# Nanobody substitutions against a Micromonospora GNAT acetyltransferase

The target was an acetyltransferase (GNAT) family protein from Micromonospora, possibly a single domain of it.

Target sequence: MGVFVVDKPDRPGELAACAVGTIDRRLGGPTNPSGLTGYVYNVVTDPGCRRRGYSRACLEALLEWFAGRGVRKIDLRASADGEPLYRSLGFVAVSGPTMRLNLPPR

Starting nanobody (VHH), numbered sequentially along the chain: QVQLVESGGGLVQAGGSLRLSCAASGRTDSIAQFGWFRQAPGKEREFVAAIGRYLGFAYYADSVKGRFTISRDNAKNTVYLQMNSLKPEDTAVYYCAASSKVYGLGLILENADYWGQGTQVTVSS

A model of the two together, with the target as the first chain:
Amino acid sequence: MGVFVVDKPDRPGELAACAVGTIDRRLGGPTNPSGLTGYVYNVVTDPGCRRRGYSRACLEALLEWFAGRGVRKIDLRASADGEPLYRSLGFVAVSGPTMRLNLPPR
Amino acid sequence: QVQLVESGGGLVQAGGSLRLSCAASGRTDSIAQFGWFRQAPGKEREFVAAIGRYLGFAYYADSVKGRFTISRDNAKNTVYLQMNSLKPEDTAVYYCAASSKVYGLGLILENADYWGQGTQVTVSS
């Protein structure tokens, strides 16, 4: 798991932004022979710290971490608010809907 | 281990340019981020710039944004600092630094694993 944070400039120890990623091994294929897949989640920016590039800095560090570990395929689920940032970093929409099954509690 | 050797420092007139180089040798496959720091006489060592090894994302101190450019040549294990529009307040010993980890907003002093011996840059008015 990779965790990258930026502290608030005037309050060390309080987070301004955070990005978290994980690496999973999946079956390899022609476009991803290693089978390594990165997933980006918990991309958050404190509302008072927006428009300062902090989430971008966290994501850039996370992407460098993925690259250094041999990960070439990186997925995320984009919120509407996050999508412009992800596109600016080179993420593109992929085909196929995301689907979820909610099983009842036991 | 990793050895870092800076070069390219010297005396330059205000408004001039210099290009610093930092050659890395040894176990360089462990390096994930390079950086430059500087220390003026009587001041604390301060961050100047950092660059990621793999994707090349770069970060700059506010005092040098728009004037300095960090770059790297992975084939030569060398990182560069192009310094333009130099000012007398840029006078310092410039240190190359490297880390085995990537840090957001660039490298900070406590997290550098390797340091060069420094190269003097003097900007005369």

All structures and outcomes below were computed by a structure prediction model, and none was tested experimentally.

## 1. R53->D

The first mutant carried R53->D in CDR2 of the nanobody and was predicted to bind far more weakly than the starting design, which served as the baseline. R53 had only grazed E64, a helix residue of the target. With aspartate, the model could not place the nanobody reliably, so there were no new contacts to compare. The substitution turned a positive side chain into a negative one near a glutamate, making charge repulsion a plausible cause. R53 was retained.

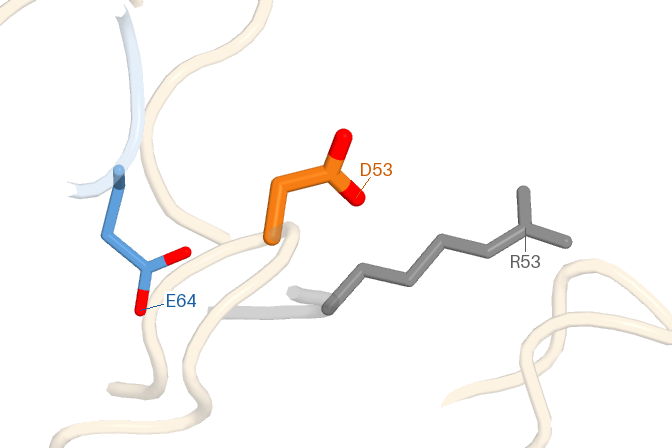
R53->D beside target E64, with the old side chain in gray, the new one in orange and target residues in blue. Dashes in these pictures mark polar contacts in a single prediction; some don't hold up in repeat predictions, and the text doesn't count them.

## 2. F57->M

With F57->M, also in CDR2, predicted binding was much weaker. The nanobody's F57 had rested against target helix residues E60, L63, E64 and L89, while its backbone formed a hydrogen bond to E64. The mutant had no dependable binding geometry. Methionine is hydrophobic but thin and flexible, and it probably could not replace a flat, rigid ring lying across leucines and the aliphatic parts of glutamates. The baseline stayed the same.

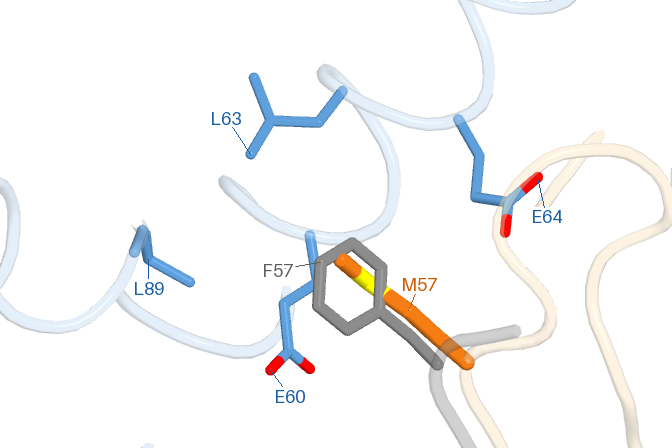
F57->M with target residues E60, L63, E64 and L89.

## 3. G56->Y

The CDR2 mutant G56->Y was predicted to bind more weakly than the baseline. Glycine had made a backbone hydrogen bond to target E64, and tyrosine kept that bond without adding any packing. The contacts therefore did not explain the decline. Glycine can adopt backbone angles that strain other residues, so the loop may have needed that freedom. G56 stayed.

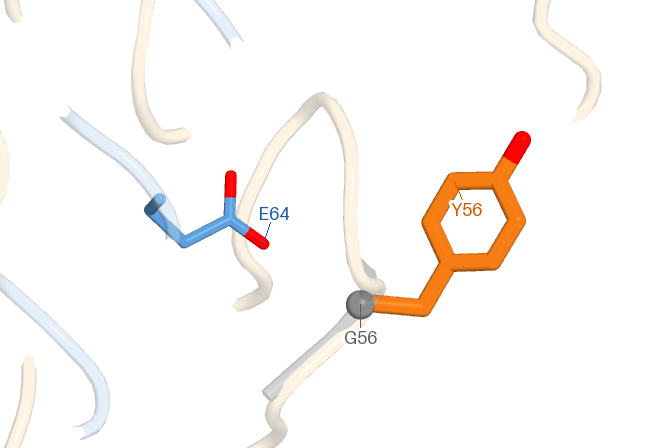
G56->Y next to target E64.

## 4. G104->M

In CDR3, G104->M left predicted binding about the same. G104 had been only marginally in contact with target A57 and A61. Methionine reached the target's strand residues F4, V5 and V6, along with C58 and A61 on the helix, while the nanobody's L105 lost its packing against target Y54.

This largely hydrophobic patch evidently had room for a side chain, but the extra contacts brought no net benefit. The loss at L105, or the cost of immobilizing a flexible methionine, may have offset them. The substitution was not carried forward.

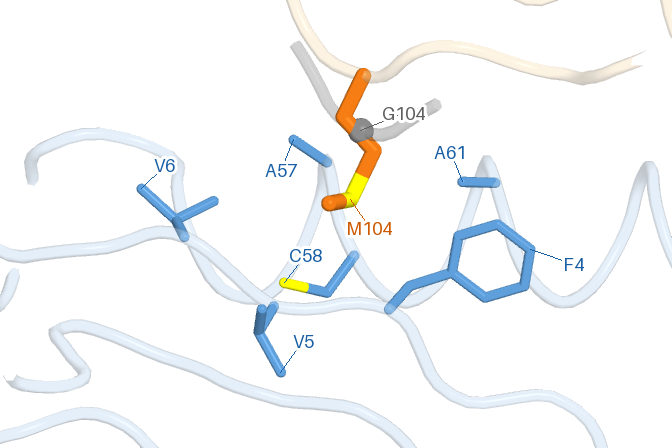
G104->M among target residues F4, V5, V6, A57, C58 and A61.

## 5. F57->H

Substituting histidine in CDR2, F57->H, gave a mutant predicted to bind far more weakly. In place of the phenylalanine's contacts with target E60, L63, E64 and L89, there was no well-defined complex. Histidine preserves a flat ring, but a smaller and more polar one that is less suited to leucine side chains. Taken with the methionine result, this suggested that ring size and hydrophobicity both mattered. F57 remained.

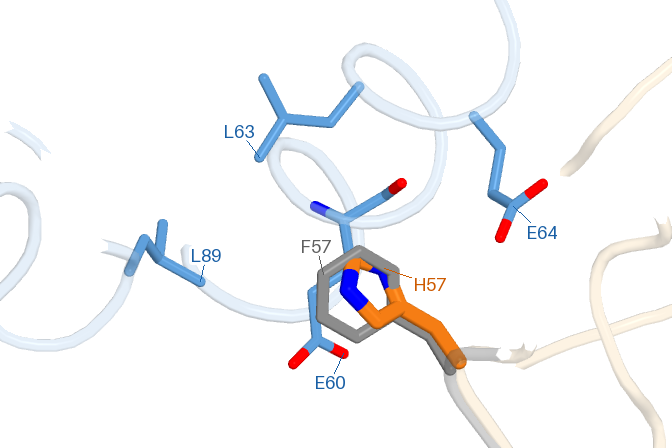
F57->H with target E60, L63, E64 and L89.

## 6. F57->I

The F57->I mutant was predicted to bind much more weakly than the baseline. Again, the model found no trustworthy arrangement to replace the one in which the CDR2 phenylalanine covered target E60, L63, E64 and L89. Isoleucine is strongly hydrophobic, but it is shorter and branches next to the backbone. It probably lacked the reach and shape to span the same surface, and it was dropped.

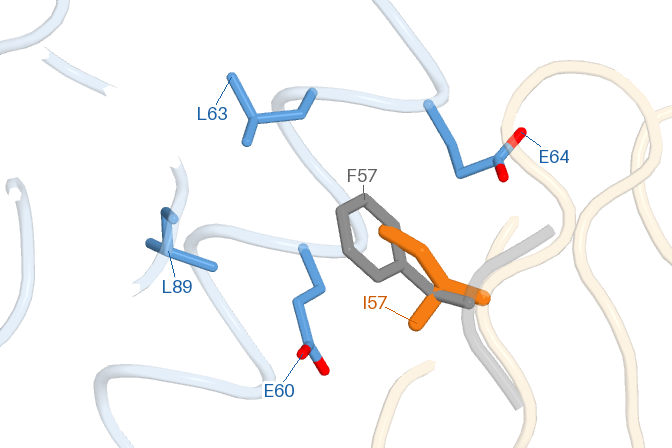
F57->I alongside target E60, L63, E64 and L89.

## 7. L55->H

At another CDR2 position, L55->H made predicted binding far weaker. The nanobody's L55 had packed against target L63, E64 and A67, with a backbone hydrogen bond to E64. The histidine mutant could not be docked with confidence. A polar imidazole was likely a poor match for a surface formed by leucine, alanine and the carbon chain of a glutamate. The starting design was still the baseline.

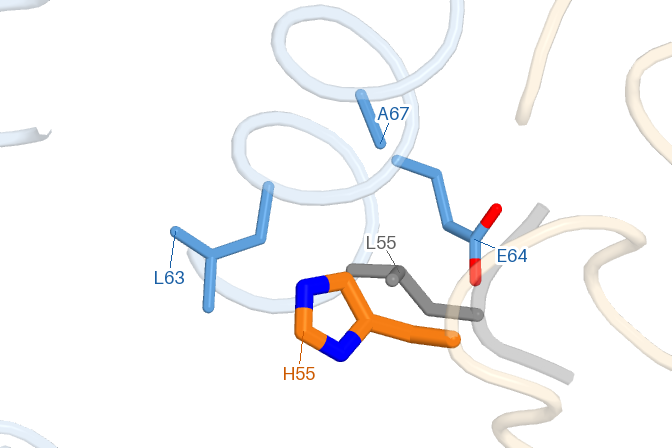
L55->H facing target L63, E64 and A67.

## 8. G52->Y

The mutant with G52->Y in CDR2 was predicted to bind more tightly. Glycine had hardly reached target E64, whereas tyrosine lay against E60, A61 and E64. These residues sit on one face of the helix, where the small alanine leaves room for a ring between the glutamates. Filling that space was a likely source of the gain.

Other contacts shifted as well. The nanobody's R53 gained a backbone hydrogen bond to target E64, its Y54 began packing on E64, and its V102 reached target F4. In exchange, nanobody G56 lost its backbone hydrogen bond to E64, F57 stopped packing on E64, and L105 lost contact with target Y54. The benefit may thus have come partly from the loops settling differently. This mutant became the baseline.

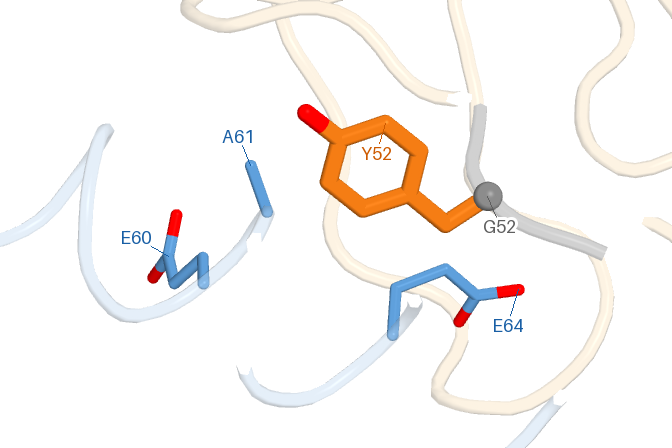
G52->Y with target residues E60, A61 and E64.

## 9. L55->D

Added to the Y52 baseline, L55->D was predicted to bind far more weakly. The CDR2 leucine had covered target L63, E64 and A67 and hydrogen-bonded to E64 through its backbone, but the mutant yielded no reliable complex. Aspartate removed hydrophobic surface and brought a negative charge toward a helix already carrying E60 and E64. Either effect could have contributed, and L55 was kept.

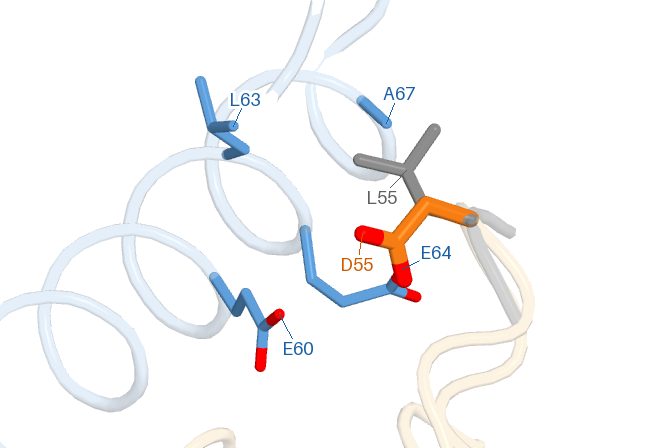
L55->D, with the mutant laid onto the baseline's pose, near target E60, L63, E64 and A67.

## 10. L55->Y

Predicted binding was weaker with L55->Y, though the drop was smaller than with aspartate. Tyrosine preserved the leucine's packing on target L63, E64 and A67 and its backbone hydrogen bond to E64. However, the nanobody's neighboring F57 lost contact with target L63. The large ring apparently offered enough nonpolar surface to hold the site but fitted less neatly beside F57. The baseline did not change.

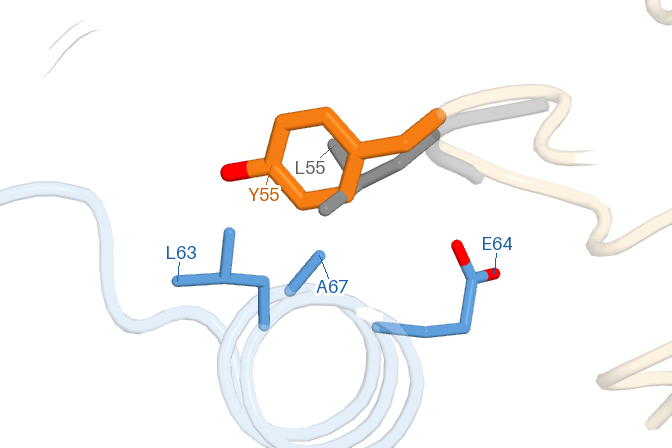
L55->Y with target L63, E64 and A67.

## 11. Y59->H

The CDR2 substitution Y59->H made no appreciable difference to predicted binding. Tyrosine had formed a hydrogen bond to target E60, while the shorter histidine made no consistent contact with the target. That bond therefore seemed to contribute little, perhaps because water could satisfy both partners about as well. With nothing gained, Y59 stayed in the baseline.

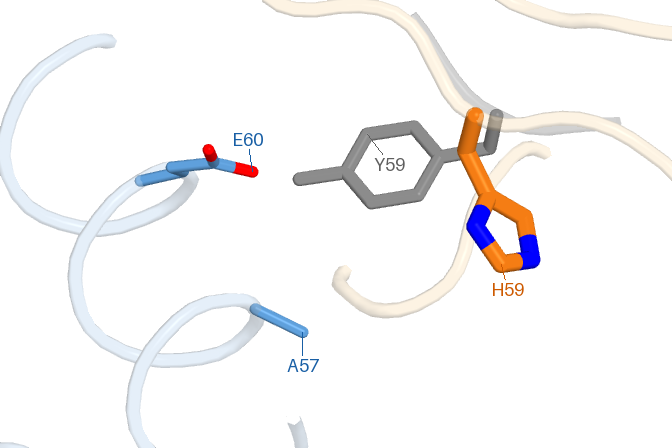
Y59->H near target A57 and E60.

## 12. L55->S

With L55->S, the nanobody was predicted to bind much more weakly. The leucine's hold on target L63, E64 and A67 gave way to an uncertain placement of the whole nanobody. Serine is small and uncharged, so the loss did not require crowding or charge repulsion.

Together, the substitutions at this CDR2 position pointed to a need for substantial nonpolar surface. Histidine, aspartate and serine supplied too little, and tyrosine probably supplied it in a less suitable shape. Leucine was retained.

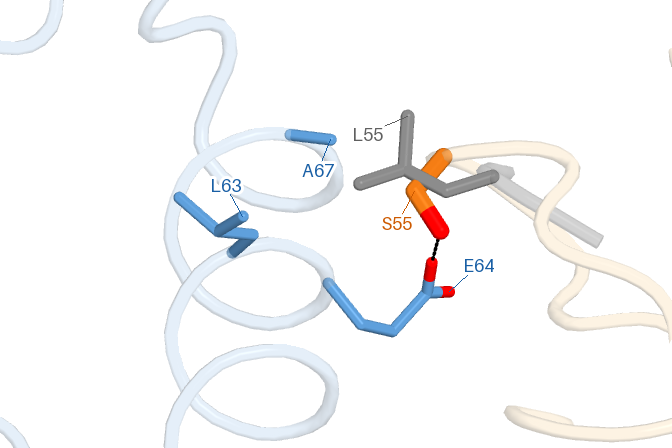
L55->S beside target L63, E64 and A67.

## 13. G104->T

The CDR3 mutant G104->T was predicted to bind more tightly than the Y52 baseline. Here glycine had only brushed target V5 and A61. Threonine formed a hydrogen bond to the backbone of V5 and packed against V5, A57 and C58, although the nanobody's F57 lost its contact with target L63.

Threonine pairs a hydroxyl with a methyl group, which suits a site offering both a strand backbone and small nonpolar neighbors. Methionine had added packing without this hydrogen bond and had brought no gain on the earlier baseline. That suggested a compact fit and the polar contact mattered more than bulk. The design with Y52 and T104 became the baseline.

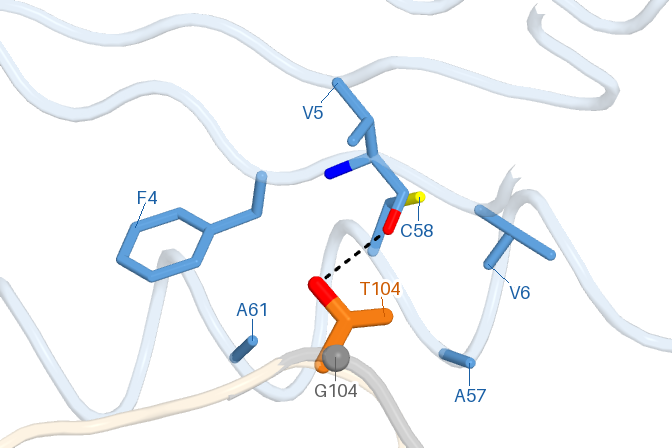
G104->T among target F4, V5, V6, A57, C58 and A61.

## 14. Y103->R

Next door in CDR3, Y103->R left predicted binding essentially unchanged. Tyrosine had been at the very edge of contact with target A61, and so was arginine. The tolerance of such different chemistry was consistent with a side chain that contributed little to the interface. Y103 was kept.

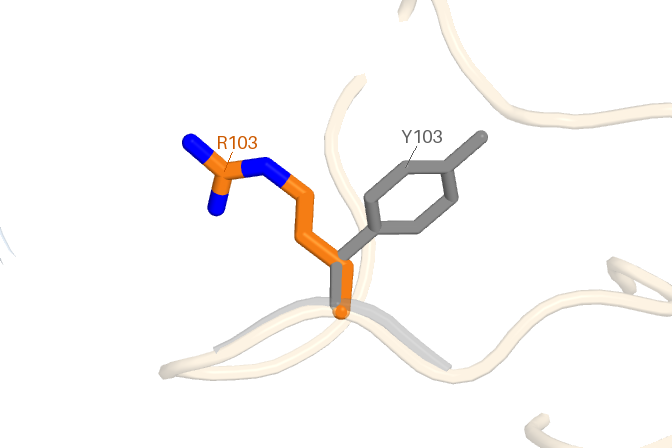
Y103->R, with no target residue close enough to be drawn.

## 15. T104->F

The T104->F mutant in CDR3 was predicted to bind far more weakly. Phenylalanine still packed on target A57 and C58 and now touched V6, but the threonine's hydrogen bond to the V5 backbone and its packing on V5 were gone. The nanobody's L105 also lost its contact with target V6.

The rigid ring probably crowded the space between strand and helix and took over surface used by L105. Flexible methionine had been tolerated at this position, so shape appeared to matter as well as size. T104 remained.

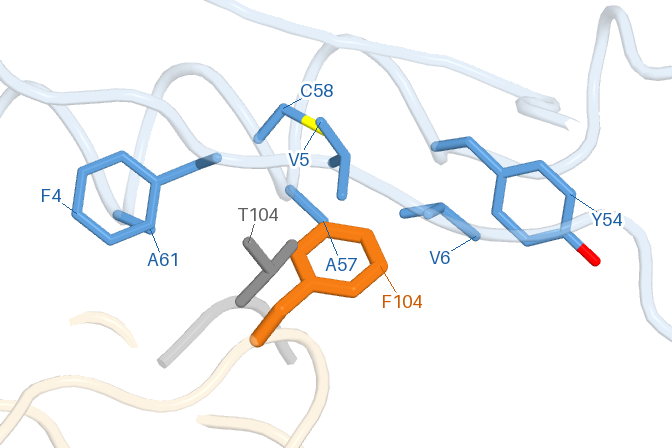
T104->F with target F4, V5, V6, Y54, A57, C58 and A61.

## 16. F57->L

In CDR2, F57->L gave weaker predicted binding. In this baseline, phenylalanine packed on target E60 and L89. Leucine kept the contact with E60 but no longer reached L89, which supported the inference that the ring's span was important.

The decline was milder than those with methionine, histidine or isoleucine. Those mutants lacked Y52 and T104, however, so leucine was not shown to be the better substitute. F57 was retained.

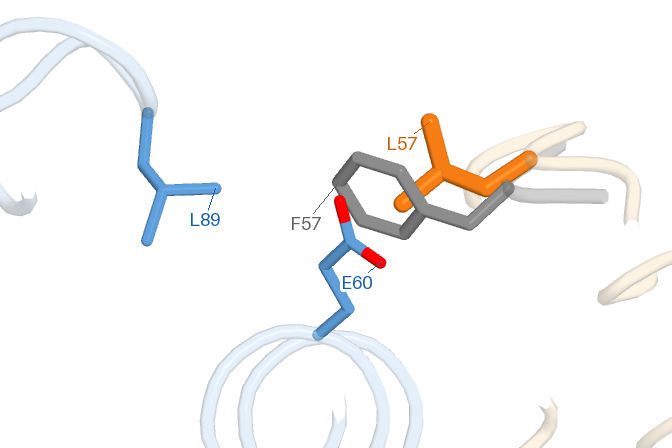
F57->L with target E60 and L89.

## The final design and what the target favored

The best design combined G52->Y and G104->T. It was predicted to bind far more tightly than the starting nanobody, and its interface was modelled with confidence.

Final sequence: QVQLVESGGGLVQAGGSLRLSCAASGRTDSIAQFGWFRQAPGKEREFVAAIYRYLGFAYYADSVKGRFTISRDNAKNTVYLQMNSLKPEDTAVYYCAASSKVYTLGLILENADYWGQGTQVTVSS

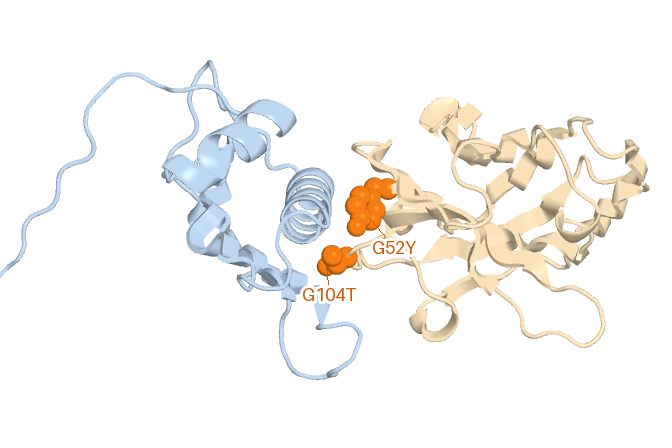
The final complex, with the target in pale blue, the nanobody in pale orange and the side chains that differ from the start as orange spheres.

The predictions favored a CDR2 that covered the target helix from E60 to G68 with aromatic and aliphatic side chains. Target E64 was central, receiving backbone hydrogen bonds from nanobody R53, Y54 and L55. Around it, the preferred nanobody residues were tyrosine at 52 over target E60, A61 and E64, leucine at 55 against L63, E64 and A67, and phenylalanine at 57 reaching from E60 to L89. Glycine was favored over tyrosine at 56. The nanobody's Y54 also packed on target E64, A67 and G68, but was never varied.

In CDR3, the predictions favored a compact, hydrogen-bonding threonine at 104, between the target's V5 backbone and helix residues A57 and C58. It was flanked by nanobody V102 on target F4, A61 and E64, and by L105 on V6 and A57, neither of which was substituted. Nanobody positions 59 and 103 each tolerated the replacement tried there.

The predictions argued against aspartate at nanobody positions 53 and 55 near the target's glutamates, small or polar side chains at 55, smaller or more flexible replacements for F57, and a bulky ring at 104.